# Mutating a helical minibinder against a DUF3151 protein

Our target was a DUF3151 domain-containing protein from Streptomyces: MWDVKRSSPTPLPRRPVTAPDTHPARRRRNGGAPASITRAQAPRSGPATARTSHGGTAENVVQGHPAAHWQTGTMPIHENLLGGPPPTHLPDDPEPRELLAAGTAPSDVAAKYPTSSLAWAQLADDAFEGGRVVESYAYARTGYHRGLDALRRAGWKGHGPVPFEHEPNRGFLRALHALARAAQSIGEQDEYERCSTFLRDSSPTAADTLS

We began with this 73-residue minibinder: SSAEREAEREAFLRARRETMRRVLRVVQRRFAERAREEGEDEEALERLLEQMRETMSRDIEYDYDEYVRAEES

Predicted starting complex, target first:
């Protein structure tokens, strides 16, 4: 409440209501918002594939089955024999990254490469630092969805590791972090909790580094 | 129940659509100021706005599906 009084365009009281341990309470955002996300618990790793049912999930284990085509030479060995999906490593997308590093304005990079999660994440970070949380939300959501598109093209099944250590994954992870941050600031507590848990499940390293 | 789940889905989608419209209106206003008062390239800003508009209008059903999946795991 109080920060909203001072920081004005911030949607009201989103002050990090923060739900420390409280689940999002559903703030009953807008009539009809889905309010049933109250578990506040860490999302399990996304899809309903129960990790505990590893007995029947041969496909997880078989990343080496013929399906290991995308990573046969570079993928970790089957340390995930416990049934987790293999990590997803996005292909490199160097030109947006190189333009940003060379100082090209992020808005120009995103206009030229609209599928670059990295460029949208940079826009989201810059807007948030400048106090423009609603713009940050829009940029972050765009980068997040473009990153999901790229993950799915790379074989991601809706869950599983997306390592921050793999540089081409960082645009998505940064956009997801920025979306959580902006969602909290505009009072979307349930979305904040979903995105924060998603980030940690995808990459604990990203969650620790970007927090 | 199945009926409760469907009602929850419709409520989620309606709320998310409304939020996206409000967000995009704020961004559009800010972009108009940048073009008019700061001399930024209006065509480039409009391209950016259209990308955001397209993404936010199209992907909300995916967001619900992920939301449900996260709760069920």
């Amino acid at each position: 409440m109080w920060d909203v009084k001072r920081s004005s365009p911030t949607p009201l009281p989103r002050r990090p209501v923060t739900a420390p341990d409280t689940h999002p309470a559903r703030r009953r955002r807008n009539g009809g918002a889905p309010a049933s996300i109250t578990r506040a618990q860490a999302p399990r790793s996304g899809p309903a594939t129960a990790r505990t049912s590893h007995g029947g999930t041969a496909e997880n284990v078989v990343q080496g089955h013929p399906a290991a085509h995308w990573q046969t030479g570079t993928m970790p060995i089957h340390e995930n024999l416990l049934g987790g999906p293999p990590p997803t490593h996005l292909p490199d997308d160097p030109e947006p990254r190189e333009l940003l590093a060379a100082g090209t304005a992020p808005s120009d990079v995103a206009a030229k490469y609209p599928t670059s999660s990295l460029a949208w994440a940079q826009l989201a970070d810059d807007a948030f630092e400048g106090g423009r949380v609603v713009e940050s939300y829009a940029y972050a959501r765009t980068g997040y969805h473009r990153g999901l598109d790229a993950l799915r093209r790379a074989g991601w099944k809706g869950h599983g590791p997306v390592p921050f250590e793999h540089e081409p994954n960082r645009g998505f992870l940064r956009a997801l972090h920025a979306l959580a941050r902006a969602a909290q600031s505009i009072g979307e507590q349930d979305e904040y909790e979903r995105c924060s848990t998603f980030l940690r499940d995808s990459s604990p390293t990203a969650a620790d580094t970007l927090s | 129940s199945s009926a409760e789940r469907e009602a929850e889905r419709e409520a989620f989608l309606r709320a998310r659509r409304e939020t996206m419209r409000r967000v995009l209106r704020v961004v559009q206003r800010r972009f108009a100021e940048r073009a008019r008062e700061e001399g930024e390239d209006e065509e480039a800003l409009e391209r950016l706005l259209e990308q955001m508009r397209e993404t936010m209008s199209r992907d909300i059903e995916y967001d619900y599906d992920e939301y449900v999946r996260a709760e069920e795991s």

The binder laid two helices across a largely helical site. Its Val23, Phe31, Leu48 and Met52 covered a hydrophobic patch formed by target Trp120, Val134, Tyr137, Ala138 and Tyr139. Its second helix continued over more polar ground, including target His145, Arg146 and Arg152.

All structures and outcomes here were computed, not measured. I will flag target residues as such; the rest are the binder's.

## Thr19→Ala/Leu48→Trp/Arg69→Met

With Thr19→Ala/Leu48→Trp/Arg69→Met in place, predicted binding was far worse than for the starting design. The variant could not be placed reliably. Thr19 and Arg69 had only grazed the target, whereas Leu48 had nestled against target Ser107, Ala110 and Trp120, making the bulky tryptophan my main suspect.

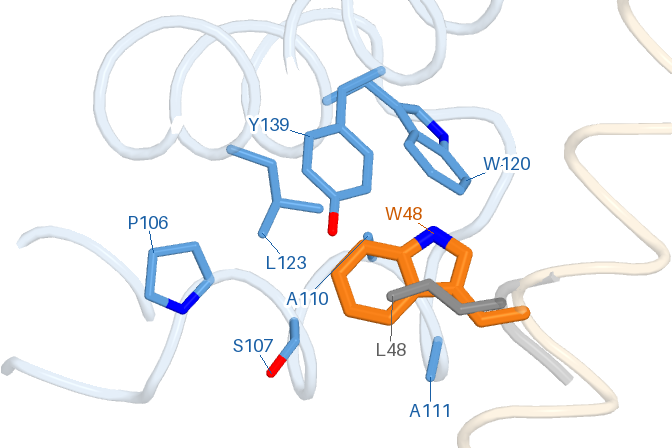
Leu48→Trp overlaid on the earlier pose, with the old side chain gray, the new one orange and target residues, including Ser107, Ala110 and Trp120, blue. The close-ups each come from a single predicted structure, whose polar contacts are dashed; only those that persist from model to model count as bonds in the text.

## Val23→Trp/Arg58→Thr/Ala70→Ser

Per the model, Val23→Trp/Arg58→Thr/Ala70→Ser probably impaired recognition severely. Trp23 kept valine's contacts with target Val134 and Tyr137 but traded target Ala138 for Ile186, and Met20, Val27 and Met56 lost packing as the binder shifted. The large ring may have dislodged its neighbours, outweighing any relief from removing Arg58's charge beside target Arg146.

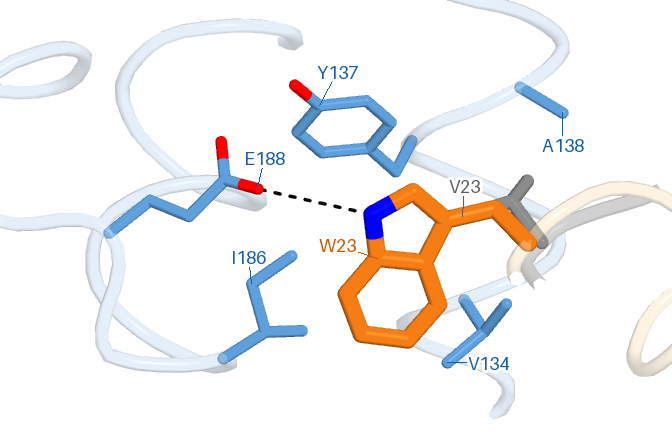
Val23→Trp among target Val134, Tyr137, Ala138 and Ile186.

## Val23→Trp/Gln51→Met/Asp63→Ser

The predicted affinity of Val23→Trp/Gln51→Met/Asp63→Ser trailed far behind that of the starting design. No dependable pose emerged. Besides enlarging Val23 again, the mutations removed the groups through which Gln51 had hydrogen-bonded to target Arg146 and Asp63 had paired with target Arg141. Any of these could have mattered.

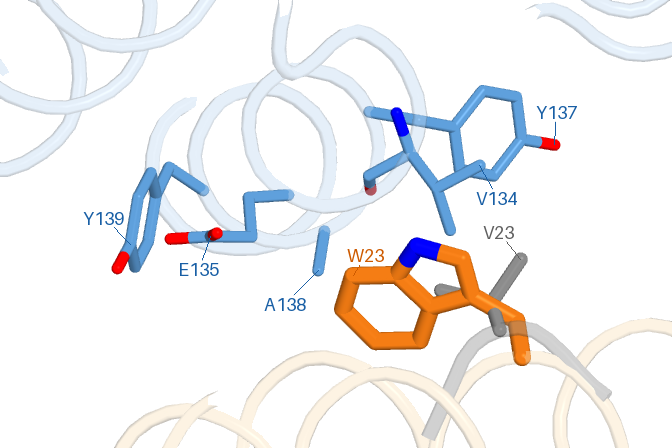
Val23→Trp overlaid on the earlier pose, near target Val134, Tyr137 and Ala138.

## Glu33→Arg/Arg34→Gln/Tyr67→Trp

When Glu33→Arg/Arg34→Gln/Tyr67→Trp went in, predicted affinity rose, making this the best design so far. Tyr67 had merely brushed the target, while Trp67 packed against target Arg15, a partner well suited to a broad aromatic face. Neither Arg33 nor Gln34 held a contact.

In the shifted pose, Glu8 formed a salt bridge with target Arg15, and Glu18 and Thr19 reached target Thr10, though Thr55 and Met56 lost some packing. All three mutations were carried forward, their separate contributions unknown.

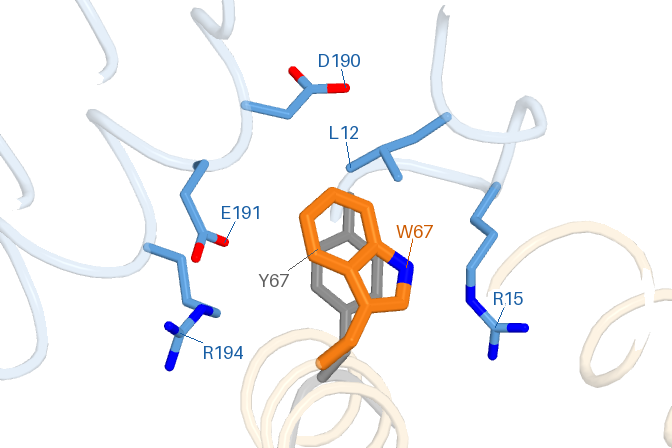
Tyr67→Trp near target Arg15 and Arg194, with the old binder overlaid on the new pose.

## Asp59→Thr/Glu71→Arg/Ser73→Gln

The computed effect of Asp59→Thr/Glu71→Arg/Ser73→Gln on binding was positive, and this became the best design so far. Asp59 had paired with target Arg146 but also sat near the negative target Asp149. Neutral Thr59 kept the packing on target His145 and added a hydrogen bond to it, perhaps a better match for this patch of mixed charge.

Arg71 gave up glutamate's contact with target Arg15, and Gln73 only skimmed target Asp201. The binder shifted, shedding its recent contacts with target Thr10 and Arg15, while Met52 and Thr55 settled onto target Thr142 and Thr55 also packed against target Arg146.

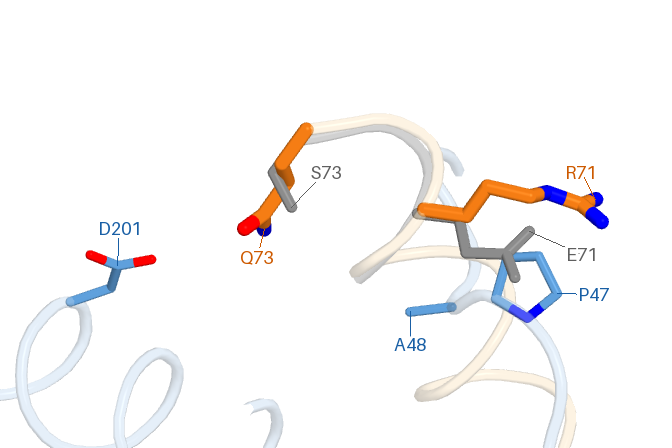
Ser73→Gln and Glu71→Arg with target Pro47, Ala48 and Asp201, the old binder overlaid on the new pose.

## Tyr64→Asp/Arg69→Gln/Ala70→Met

Carrying Tyr64→Asp/Arg69→Gln/Ala70→Met, the binder was expected to bind worse than the best design so far. Arg69 had hydrogen-bonded to the backbone of target Gly158. In a different pose, Gln69 bonded to target Arg194 instead, and Met70 lay against target Asp190 and Arg194. Position 64 stayed out of contact. The new interactions apparently did not replace what was lost.

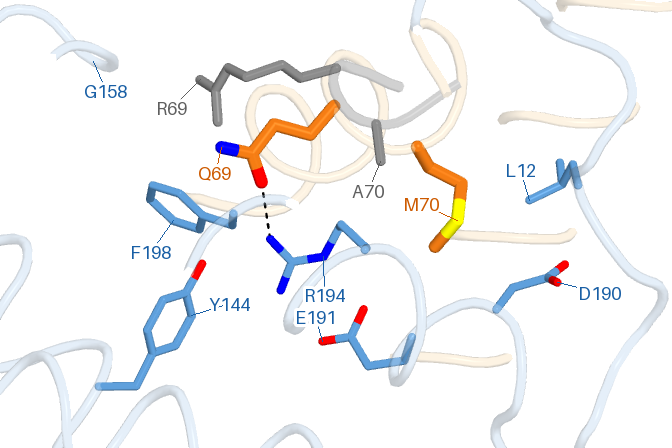
Arg69→Gln and Ala70→Met near target Gly158, Arg194 and Phe198, with the old binder overlaid on the new pose.

## Phe31→Met/Glu66→Gln/Gln73→Ser

The model suggested that Phe31→Met/Glu66→Gln/Gln73→Ser impaired recognition. Met31 scarcely reached target Tyr139, where the phenylalanine ring had packed. Gln66 rested on target Arg194, without glutamate's salt bridge to target Arg152 or its contact with target Phe198. Either change seems a likelier cause than the one at loosely engaged position 73.

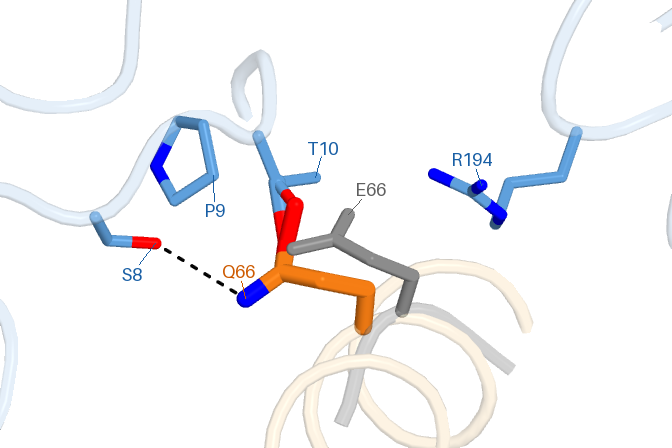
Glu66→Gln near target Thr10 and Arg194, with the old binder overlaid on the new pose.

## Met52→Ile/Asp65→Pro/Val68→Ala

The affinity computed for Met52→Ile/Asp65→Pro/Val68→Ala fell far short of the best design so far. Ile52 retained methionine's contacts except for target Thr142, and position 68 held none before or after. Pro65 lost aspartate's salt bridge to target Arg152 and, lacking a backbone amide hydrogen, may also have disrupted the second helix.

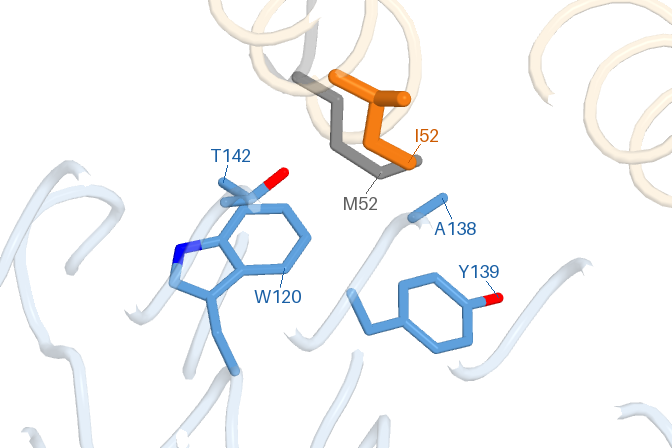
Met52→Ile among target Trp120, Ala138, Tyr139 and Thr142.

## Ile60→Lys/Asp65→Asn/Ala70→Gly

Once Ile60→Lys/Asp65→Asn/Ala70→Gly was introduced, modelled affinity fell. Gone were Ile60's light touch on target His145, Asp65's salt bridge to target Arg152 and Ala70's packing on target Arg194. Elsewhere, Arg16 parted from target Glu191 and Thr55 from target Arg146. The missing negative charge and glycine's tendency to loosen helices could both have contributed.

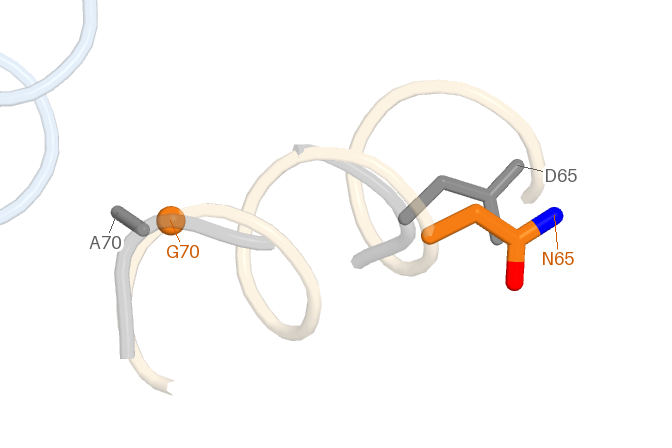
Asp65→Asn and Ala70→Gly, with the old binder overlaid on the new pose and no target residue near enough to draw.

## Leu48→Tyr/Arg58→Lys/Arg71→Gln

Leu48→Tyr/Arg58→Lys/Arg71→Gln had a strongly negative effect on predicted binding. The binder adopted another pose, in which Tyr48 lost leucine's contacts with target Ser107 and Ala110 and only brushed target Trp120 and Leu123. Neither Lys58 nor Gln71 engaged the target steadily. Suspicion again fell on an aromatic ring at 48.

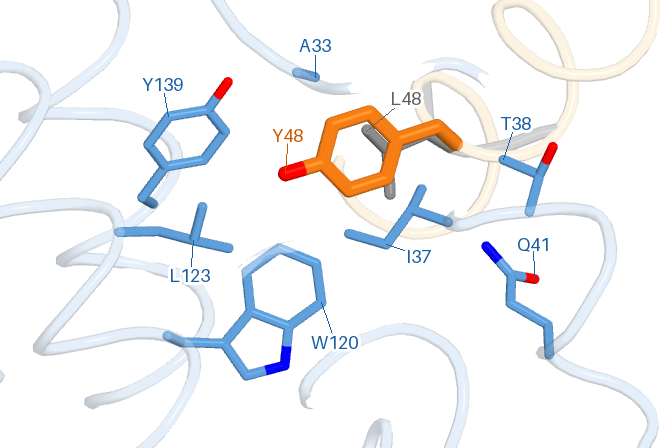
Leu48→Tyr near target Trp120, Leu123 and Tyr139, with the old binder overlaid on the new pose.

## Arg30→Tyr/Tyr62→Thr/Glu66→Asp

With Arg30→Tyr/Tyr62→Thr/Glu66→Asp, the binder was predicted to bind far worse. Its placement was uncertain, so only the old contacts offer clues. Arg30 had formed a salt bridge with target Glu135, and Glu66 with target Arg152. Tyr62 had spanned target Leu148, Asp149 and Arg152, hydrogen-bonding to the aspartate. Removing a charge and shortening two side chains may have loosened both helices' hold.

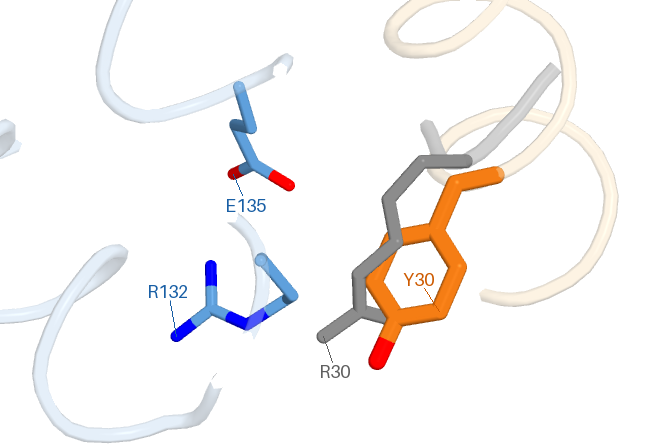
Arg30→Tyr overlaid on the earlier pose, beside target Arg132 and Glu135.

## Met56→Phe/Glu66→Leu/Trp67→Tyr

In the model, Met56→Phe/Glu66→Leu/Trp67→Tyr probably weakened recognition. Flexible Met56 had fitted against target Arg141, Thr142 and His145, whereas the stiffer Phe56 found no lasting contact. Leu66 could not keep the salt bridge to target Arg152. Trp67 had by now only grazed target Arg194, so losing that touch perhaps mattered less.

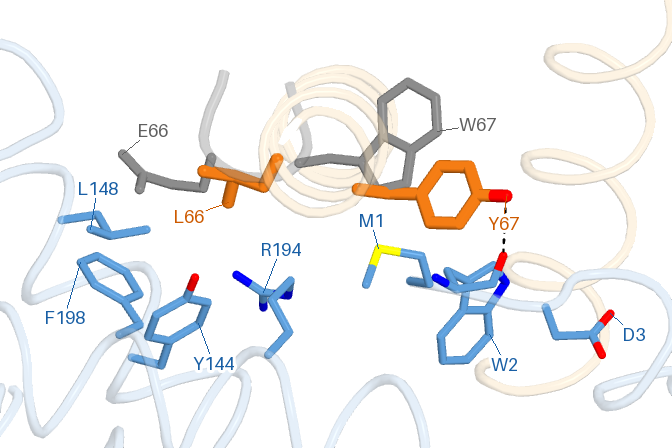
Glu66→Leu and Trp67→Tyr with target Tyr144, Leu148, Arg194 and Phe198.

## Phe12→Trp/Leu48→Tyr/Trp67→Tyr

The expected affinity of Phe12→Trp/Leu48→Tyr/Trp67→Tyr lay far below that of the best design so far. The contacts explain this poorly. Tyr48 kept leucine's partners and added target Leu123 and Tyr139, Trp12 gained target Pro13, and position 67 remained marginal. Accommodating the rings may have caused the accompanying shift, which took Met20 off target Arg141 and cost Thr55 its packing on target Arg146.

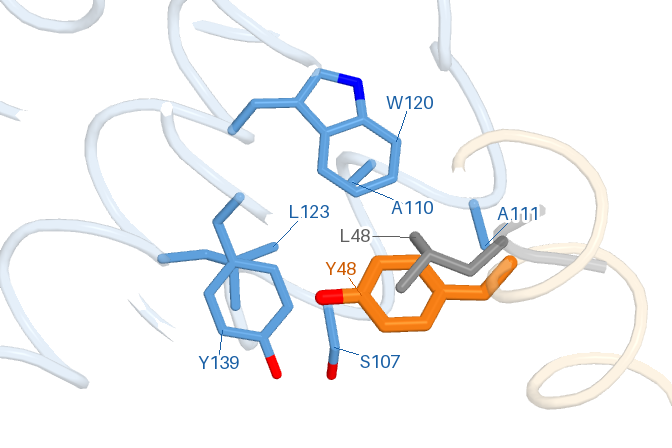
Leu48→Tyr among target Ser107, Ala110, Trp120, Leu123 and Tyr139.

## Ile60→Leu/Asp65→Leu/Val68→Ser

Putting in Ile60→Leu/Asp65→Leu/Val68→Ser lowered predicted affinity. None of the new side chains held a contact. Asp65's salt bridge to target Arg152 disappeared again, and Thr55 let go of target Arg146. This was consistent with a preference for an acid at 65, although no variant tested that alone.

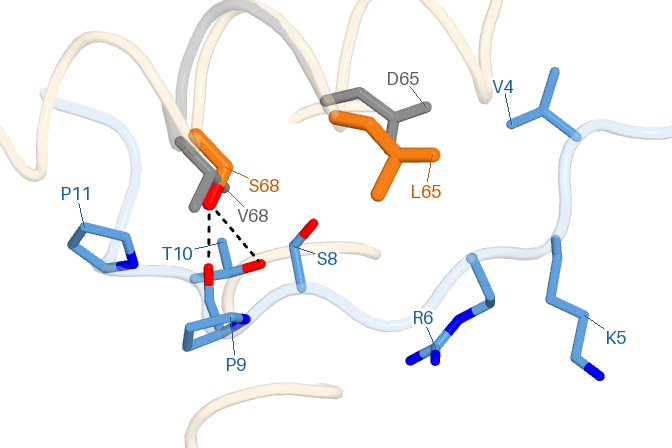
Asp65→Leu and Val68→Ser near target Lys5, Arg6 and Pro9, with the old binder overlaid on the new pose.

## Phe12→Met/Trp67→Tyr/Ala70→Lys

The modelled effect of Phe12→Met/Trp67→Tyr/Ala70→Lys on binding was sharply negative. Contacts at 12 and 67 hardly changed. Ala70 had sat against target Arg194, whereas Lys70 only skimmed target Gly158 and His159, and Val23, Thr55 and Met56 each lost a packing partner, though the latter two gained others. A long, positive side chain may have been unwelcome beside that arginine.

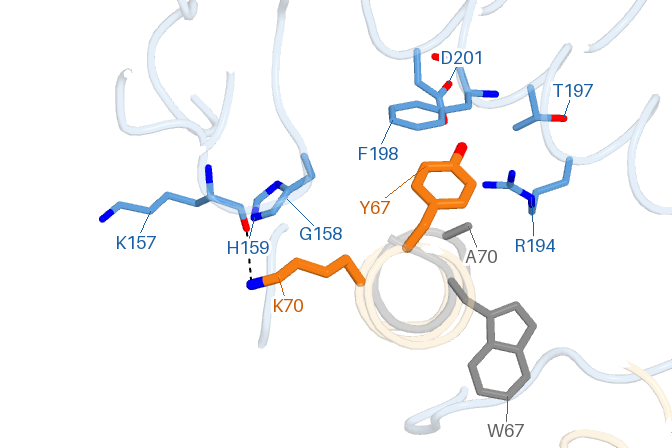
Trp67→Tyr and Ala70→Lys with target Gly158, His159, Arg194 and Phe198.

## The best design and what this target wants

The overall best carried Glu33→Arg/Arg34→Gln/Tyr67→Trp and Asp59→Thr/Glu71→Arg/Ser73→Gln, and was predicted to bind far better than the start, with a confidently modelled interface.

Its sequence was: SSAEREAEREAFLRARRETMRRVLRVVQRRFARQAREEGEDEEALERLLEQMRETMSRTIEYDYDEWVRAREQ

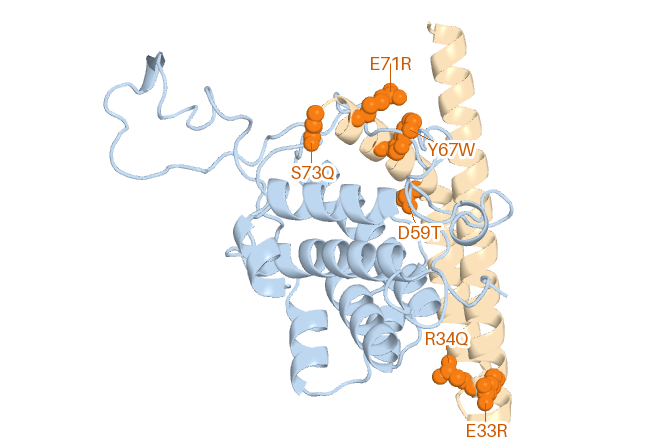
The final complex, with the target pale blue, the binder pale orange and side chains that differ from the start as orange spheres.

So what should you take away? Mutations always came in groups, so lessons about single positions are inferences. On the hydrophobic patch, the predictions favored moderately sized aliphatic side chains: Val23 against target Val134 and Tyr137, and Leu48 and Met52 against target Trp120. Phe31 supplied a ring for target Tyr139.

Around target His145 and Arg146, they favored flexible Met56 and the small hydrogen-bonding Thr55 and Thr59. Elsewhere they favored complementary charges: Arg16 for target Glu191, Arg30 for target Glu135, Asp63 for target Arg141, and Asp65 and Glu66 for target Arg152. Tyr62 offered a ring and a hydrogen bond to target Asp149, Arg69 reached the backbone of target Gly158, and compact Ala70 fitted beside target Arg194.

The predictions argued against large aromatics at 23, 48 or 56, removing the acids at 65 and 66, replacing Ala70, and putting proline into the second helix. Extra contacts at one residue were no guarantee of better predicted binding, so always look at the rest of the interface too.